Minibinder design against an FLZ-type domain-containing protein from Bacillaceae

Target sequence: MFVNQKIQKTPIYLVDKEKKESNGHFVQPLLLIEMSGIAGLYNPVSKYIGVVCTTRKELEQRLLSKNLHIKAIPEEQYRFCNSCSEFMQEGYYFETDDSTYCSRDCVDKKVGWKKYLHLYNSGLAFWTTWYNA

Starting binder sequence: QFSEEDEKEIDEMVKERKLEVEKVKNGEKEKDYFFDDPPDDEEELIKILRKNARVQILFLKNQ

Predicted structure:
Amino acid sequence: MFVNQKIQKTPIYLVDKEKKESNGHFVQPLLLIEMSGIAGLYNPVSKYIGVVCTTRKELEQRLLSKNLHIKAIPEEQYRFCNSCSEFMQEGYYFETDDSTYCSRDCVDKKVGWKKYLHLYNSGLAFWTTWYNA
Amino acid sequence: QFSEEDEKEIDEMVKERKLEVEKVKNGEKEKDYFFDDPPDDEEELIKILRKNARVQILFLKNQ
Repeated sequence: MFVNQKIQKTPIYLVDKEKKESNGHFVQPLLLIEMSGIAGLYNPVSKYIGVVCTTRKELEQRLLSKNLHIKAIPEEQYRFCNSCSEFMQEGYYFETDDSTYCSRDCVDKKVGWKKYLHLYNSGLAFWTTWYNA
Repeated sequence: QFSEEDEKEIDEMVKERKLEVEKVKNGEKEKDYFFDDPPDDEEELIKILRKNARVQILFLKNQ
């Protein structure tokens, strides 16, 4: 168990150059987590950590041996949920205070679903995406 | 280190993850978060899944 460790969280795209079509590469958004003695990849969709190594260098070398590399996601292309801190590239956006939420449950906890629906009908809150920003 | 509640959660995560591995092997689900092939040996698979689950709990507790 790591005590007194800060955890670094970096949204990244996982790029697979061998899976490219004639017009693109495979791109999967993940969260790179780092702490002392651990570097791992967390999938925010499945909510599981799938690869764990002892250092980022080891993780990158292991990915490279499979023709995979990581590319940092630009800050404008993601948010962290204002309720649960989950990494997201799409979700509920509130123009009223610039807050964002990953799910109906998180909206309900922090705002209330009835209030969301009222704001939605007024054009002041809606589901949106950031990955094309 | 890990509380009794944490170990219970780890056991559940391993069980769920093992089912997901089997679904992918059977073609019932697309692989969506692994870039490592899971080992065929069940004992080794469980060791990996428990290690990953422990890291995940540390991560979630420090969000």

All structures and effects of sequence changes described here came from computational prediction, and none was measured.

1. R17→T and Y33→S together made a poorer predicted binder than the starting design. R17, in the binder's first helix, had rested against target Y48, while Y33, in the loop between the helices, had grazed target Q28. The variant could not be placed reliably on the target, so its contacts offered no explanation, and both changes were dropped.

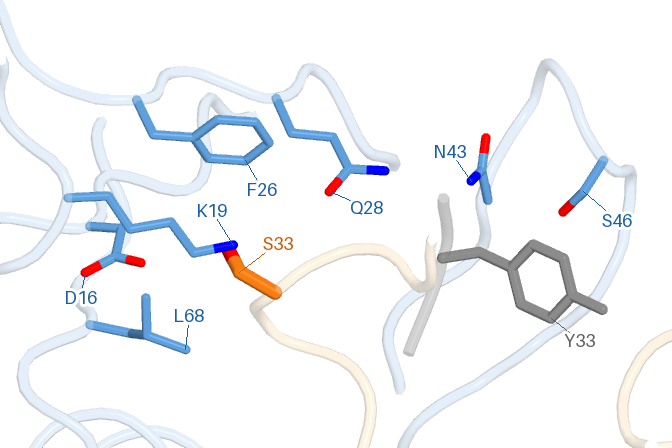
Y33→S near target K19, F26 and Q28, with the variant overlaid on the earlier design's pose (old side chain gray, new one orange, target residues blue). These views use one predicted model apiece and draw its polar contacts as dashes; the text follows the consensus of the predictions, so the two can differ.

2. With Q56→N and N62→S in the second helix, computed binding went up. The shorter N56 kept the glutamine's hydrogen bonds to the backbone of target K47 and I49, and still lay against target Y48 and I49. S62 touched target I7 more lightly than the asparagine had, and binder Q63 gained a hydrogen bond to target K9. Neither change could be credited alone, and both were carried forward.

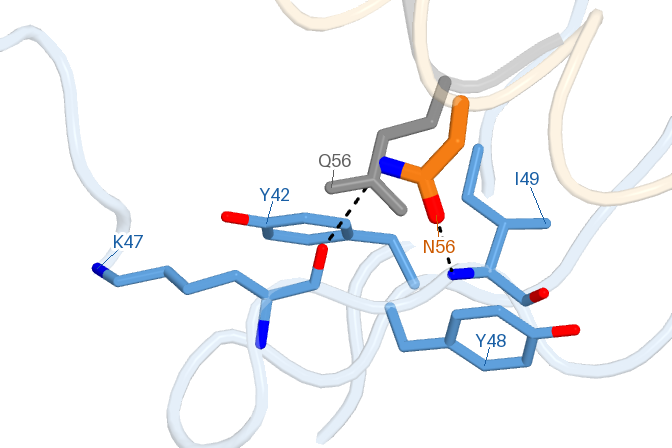
Q56→N beside target K47, Y48 and I49.

3. F59→T and S62→A, also in the second helix, were predicted to diminish binding. F59 had reached target I7, K9, L31, I33 and Y42, a largely hydrophobic patch, whereas the small threonine met only I33. A62 sat more closely against target I7, but binder Q63 lost its bond to target K9. Removing the ring was the likelier cause, though it was not tested alone. Neither change was kept.

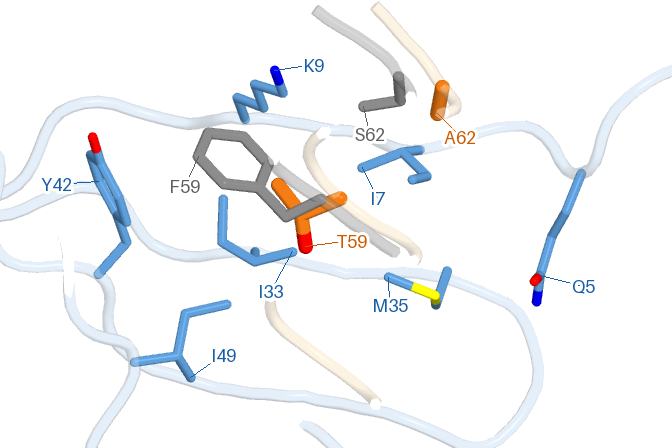
F59→T and S62→A with target I7, K9, I33 and Y42.

4. F2→L and L58→W left computed binding about the same. Binder position 2, near the N-terminus, had no consistent contact with either side chain. In the second helix, L58 had leaned on the target's F2, and tryptophan extended that contact to target I7 and M35. The wider coverage brought no evident benefit, and the pair was set aside.

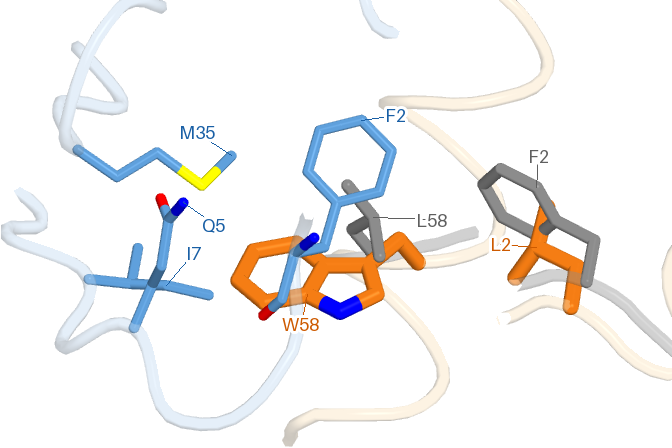
L58→W and F2→L, shown with the target's F2, I7 and M35.

5. The variant with R17→A and N56→F was far less likely to bind, by the model, and was discarded. Both original residues had lain against target Y48, and N56 had also bonded to the neighboring target backbone. Alanine lacks arginine's reach, and a phenylalanine side chain cannot form the amide's hydrogen bonds. Either loss could have mattered, but the variant's position on the target was too uncertain to tell.

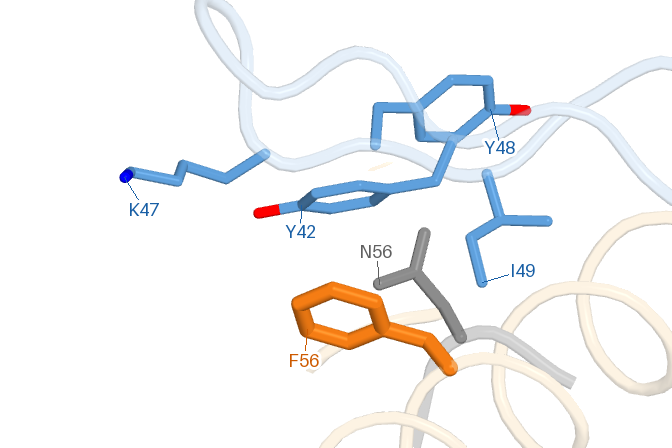
N56→F near target K47, Y48 and I49.

6. Y33→E and S62→N made little difference to predicted binding. In the best design so far, Y33 lay against target K19 and F26; the glutamate only brushed target K66 and L68. N62 restored closer contact with target I7. Binder Q63 traded its bond to target K9 for contact with target S85, and binder F34 left target N43. Gains and losses may have cancelled, and the variant was not kept.

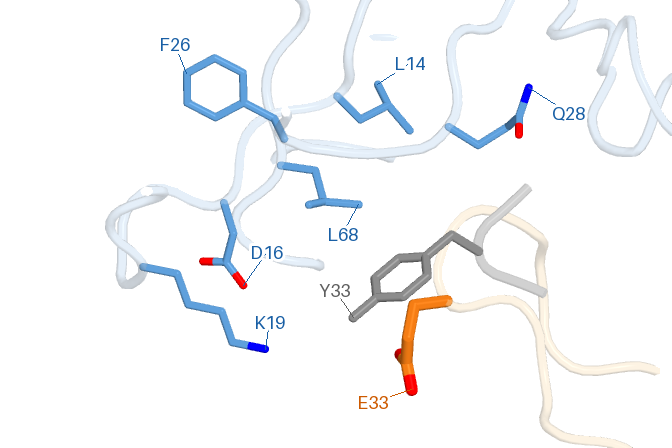
Y33→E among target K19, F26, Q28 and L68.

7. F2→I with K51→E was neither a better nor a poorer predicted binder. Binder position 2 again stayed out of the interface. K51, in the second helix, had rested on target V52, and the glutamate lost that contact. Since even a charge reversal was tolerated, this contact probably contributed little. Neither change was adopted.

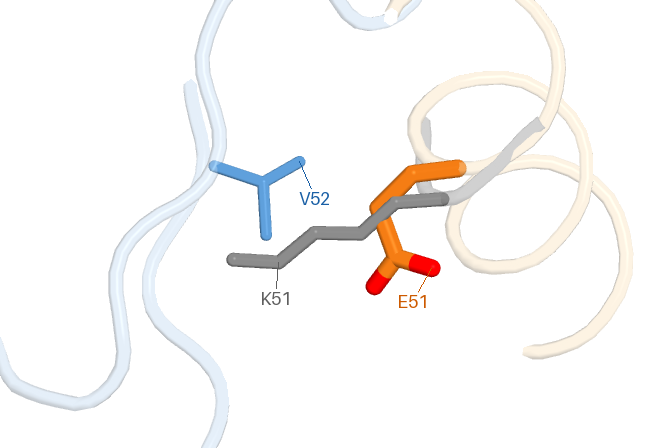
K51→E next to target V52.

8. Computed binding held roughly steady after N52→L and Q63→N. In the second helix, N52 had hydrogen-bonded to the backbone of target G50 and touched target V52; leucine made nonpolar contact with both, perhaps offsetting the lost bond. At the C-terminus, N63 preserved the amide's hydrogen bond to target K9. Binder Q1 also settled against target M1. The best design so far stayed in place.

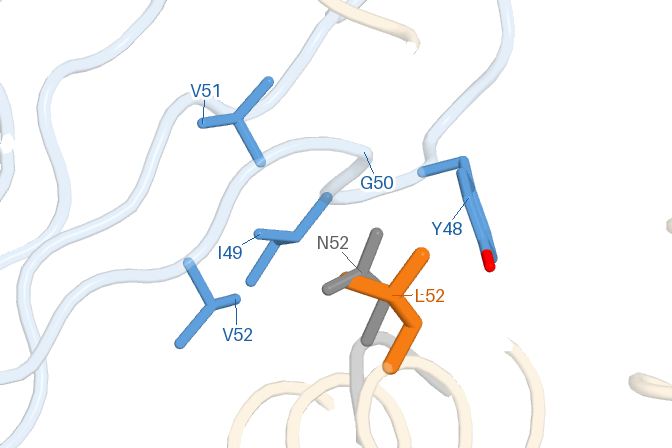
N52→L alongside target G50 and V52.

9. D36→H, in the central loop, had no clear effect on predicted binding. The aspartate had formed a salt bridge with target K66, which histidine only skimmed. That ion pair therefore seemed dispensable, as those exposed to water often are. D36 was retained.

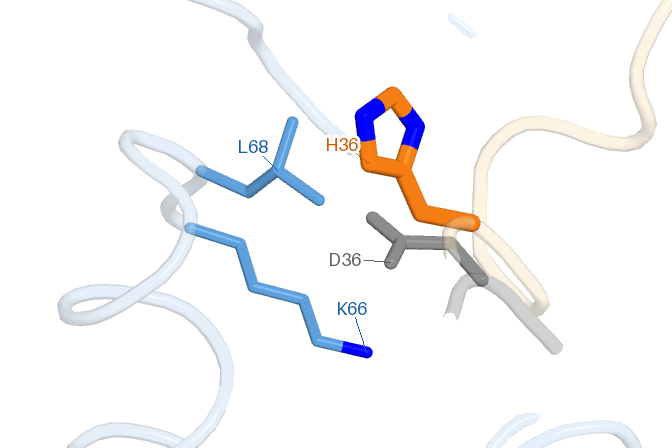
D36→H near target K66 and L68.

10. Y33→E and F34→W, neighbors in the central loop, were predicted to boost binding. F34 had touched target L30, N43 and G50. The larger tryptophan spread across target L14, V27, Q28, L30, L41 and V51, a mostly aliphatic surface suited to a broad ring. E33 again left target K19 and F26 for slight contact with K66 and L68. Y33→E had brought no gain alongside S62→N, which pointed toward the tryptophan without isolating it. Both changes were carried forward.

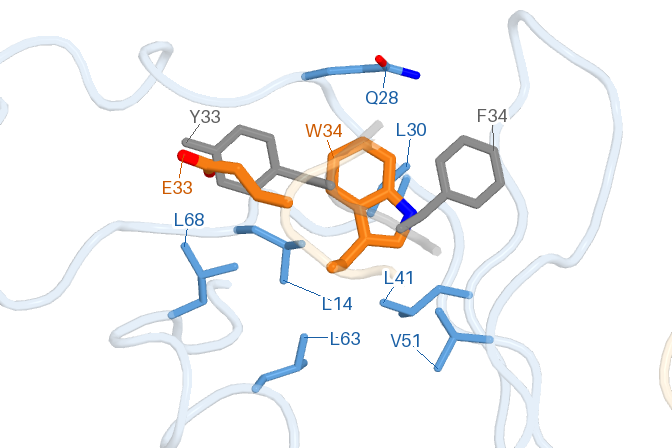
F34→W and Y33→E with target L14, Q28, L30, L41, V51 and L68.

11. After E33→F, computed binding went down. In place of the glutamate's light contacts, the ring lay against target L14, V27 and L68, and binder K51, V55 and L58 gained contacts too. These additions did not explain the decline. One possibility was that the ring competed with binder W34, which used target L14 and V27 as well. E33 stayed.

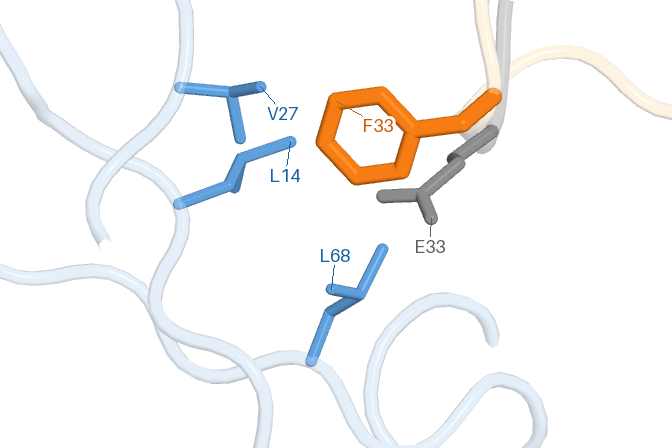
E33→F beside target L14, V27 and L68.

12. R17→Y gave a poorer predicted binder and was dropped. Tyrosine met target Y48 just as arginine had, but binder M13 and N56 both lost their contact with Y48, and binder F35 left target V51. New contacts from binder V55, N56 and L58 did not compensate. Arginine's long, flexible chain may have fitted around Y48 better than a rigid ring, consistent with the declines in the variants carrying shorter residues here.

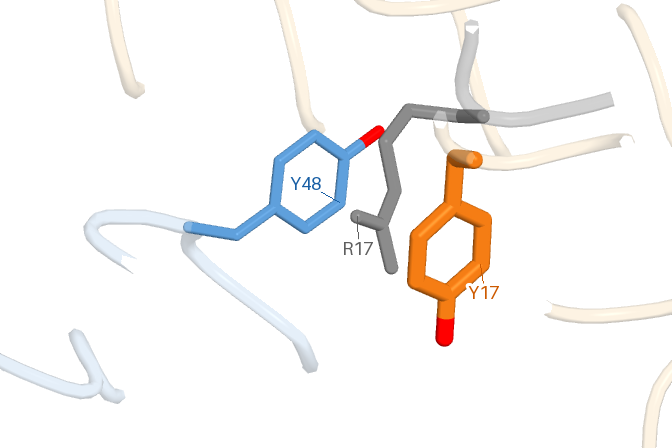
R17→Y next to target Y48.

13. F35→S, in the central loop, made the design more likely to bind, by the model. Serine gave up the ring's contact with target V51 but still touched target G50 and kept the backbone hydrogen bond to target K66. Binder E33 gained a backbone hydrogen bond to K66, binder W34 reached G50, and the backbones of binder D36 and target G50 bonded together. D36 lost its salt bridge to K66, and binder F59 left target I49. The smaller side chain may have let the loop settle closer to the target. This became the best design so far.

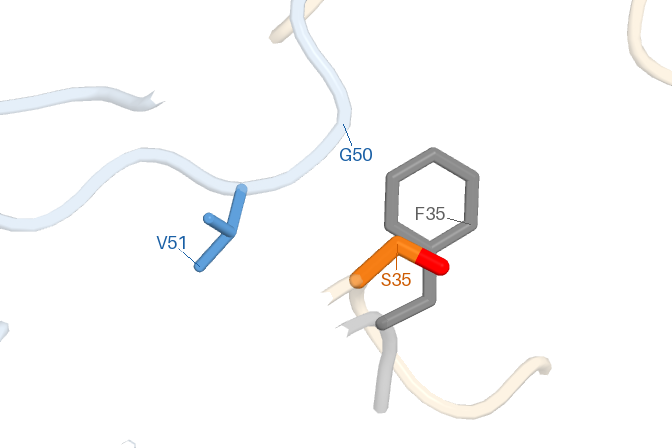
F35→S near target G50 and V51.

14. E16→F, in the first helix, yielded a better predicted binder and was carried forward. Neither side chain held a consistent contact with the target in this comparison. Elsewhere, the salt bridge from binder D36 to target K66 returned, binder F59 regained target I49, and binder K31 moved away from the similarly positive K66. Binder E33 lost its bond to K66, and W34 left target G50. The effect was presumably indirect, and the contacts did not reveal how it arose.

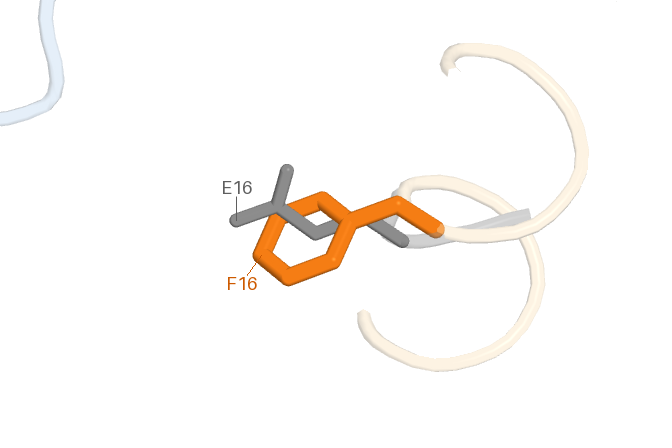
E16→F, with no target residue close enough to be drawn.

15. Computed binding fell steeply with Q63→E at the C-terminus. Glutamine had lain along target K9 and hydrogen-bonded to it. Glutamate might have been expected to pair with that lysine, yet it made no lasting contact. Binder W34 shifted from target Q28 toward G50 and V51, the D36 salt bridge to target K66 broke, F59 left target I49, and binder K31 approached K66 again. Together with the earlier tolerance of asparagine, this suggested a preference for a neutral amide, and Q63 was kept.

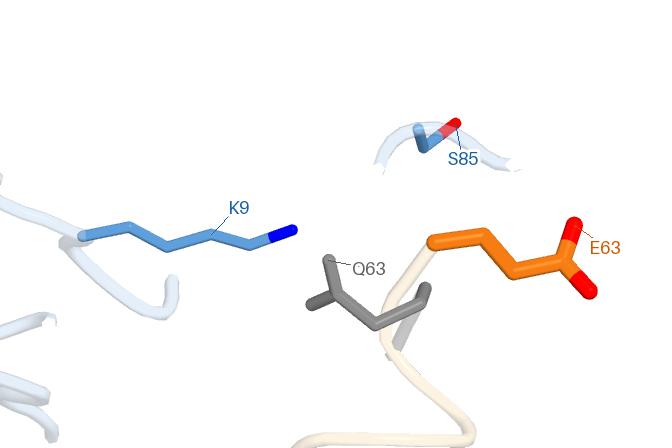
Q63→E with target K9 and S85.

16. Q1→L, at the N-terminus, was predicted to diminish binding. Glutamine had only grazed target M1, while the leucine formed a hydrogen bond with it, backbone to backbone. Binder N56 also bonded to the backbone of target K47. However, binder W34 exchanged target Q28 for V51, F59 lost target I49, and binder K31 drew near target K66. These distant shifts may have outweighed the new bonds, and the change was discarded.

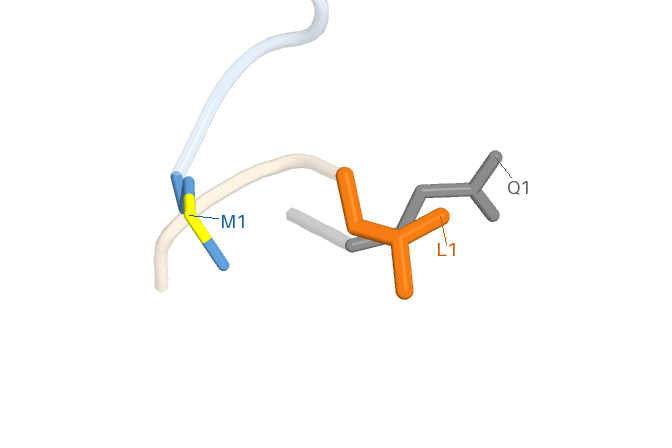
Q1→L beside target M1.

17. N52→Q and V55→L, both in the second helix, left the design less likely to bind, by the model. Q52 kept the bond to the backbone of target G50 and added contact with target I49, G50 and V52. L55 met the same target residues as valine: I38, I49 and V52. Binder F16 reached target Y48 and R17 bonded to the target's I49 backbone, but W34 lost target Q28, D36 lost target K66, F59 lost I49, and binder K31 neared K66. The extra bulk may have nudged the binder out of position, though the two changes could not be separated. Neither was kept.

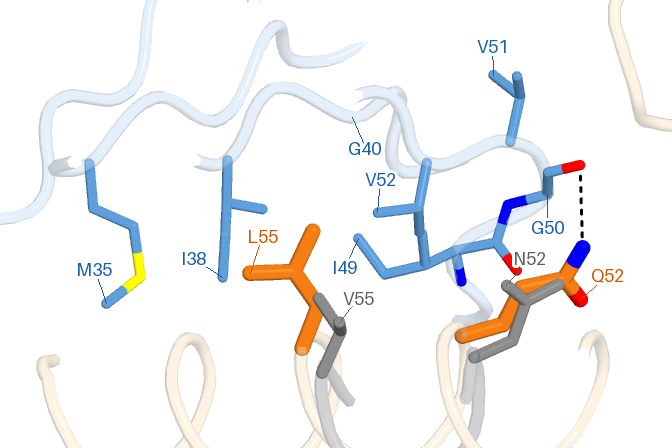
V55→L and N52→Q among target I38, I49, G50 and V52.

The best design overall was variant 14, which carried E16→F, Y33→E, F34→W, F35→S, Q56→N and N62→S. It was a far better predicted binder than the starting design, and its interface was modelled with confidence.

Final binder sequence: QFSEEDEKEIDEMVKFRKLEVEKVKNGEKEKDEWSDDPPDDEEELIKILRKNARVNILFLKSQ

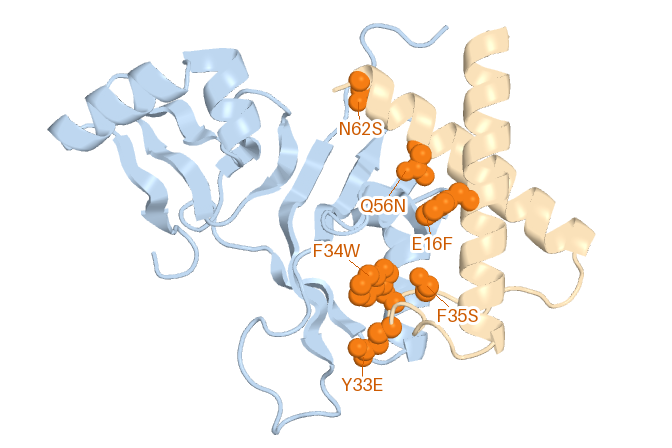
The final complex, with the target pale blue, the binder pale orange and the side chains that differ from the start as orange spheres.

For this target, the predictions favored an interface built from the binder's second helix and central loop. The helix did best with an aromatic ring at 59 against target I7, K9, I33 and Y42, a compact valine at 55 against target I38, I49 and V52, and a short amide at 56 bonding to the target backbone at I49. A neutral amide at 63 suited target K9. In the loop, they favored tryptophan at 34 on the surface around target L14, L30 and L41, flanked by glutamate at 33 and a small residue at 35 whose backbone bonded to target K66. In the first helix, they favored arginine at 17 beside target Y48 and, for unclear reasons, phenylalanine at 16. The preferences at 34, 55, 56 and 59 rested on paired changes and were less certain.

Binder positions 2, 36, 51 and 58 tolerated the replacements tried. The predictions argued most strongly against glutamate at 63 and the combination of alanine at 17 with phenylalanine at 56. They also disfavored tyrosine at 17, phenylalanine at 33 or 35, leucine at 1, and enlarging 52 and 55 together.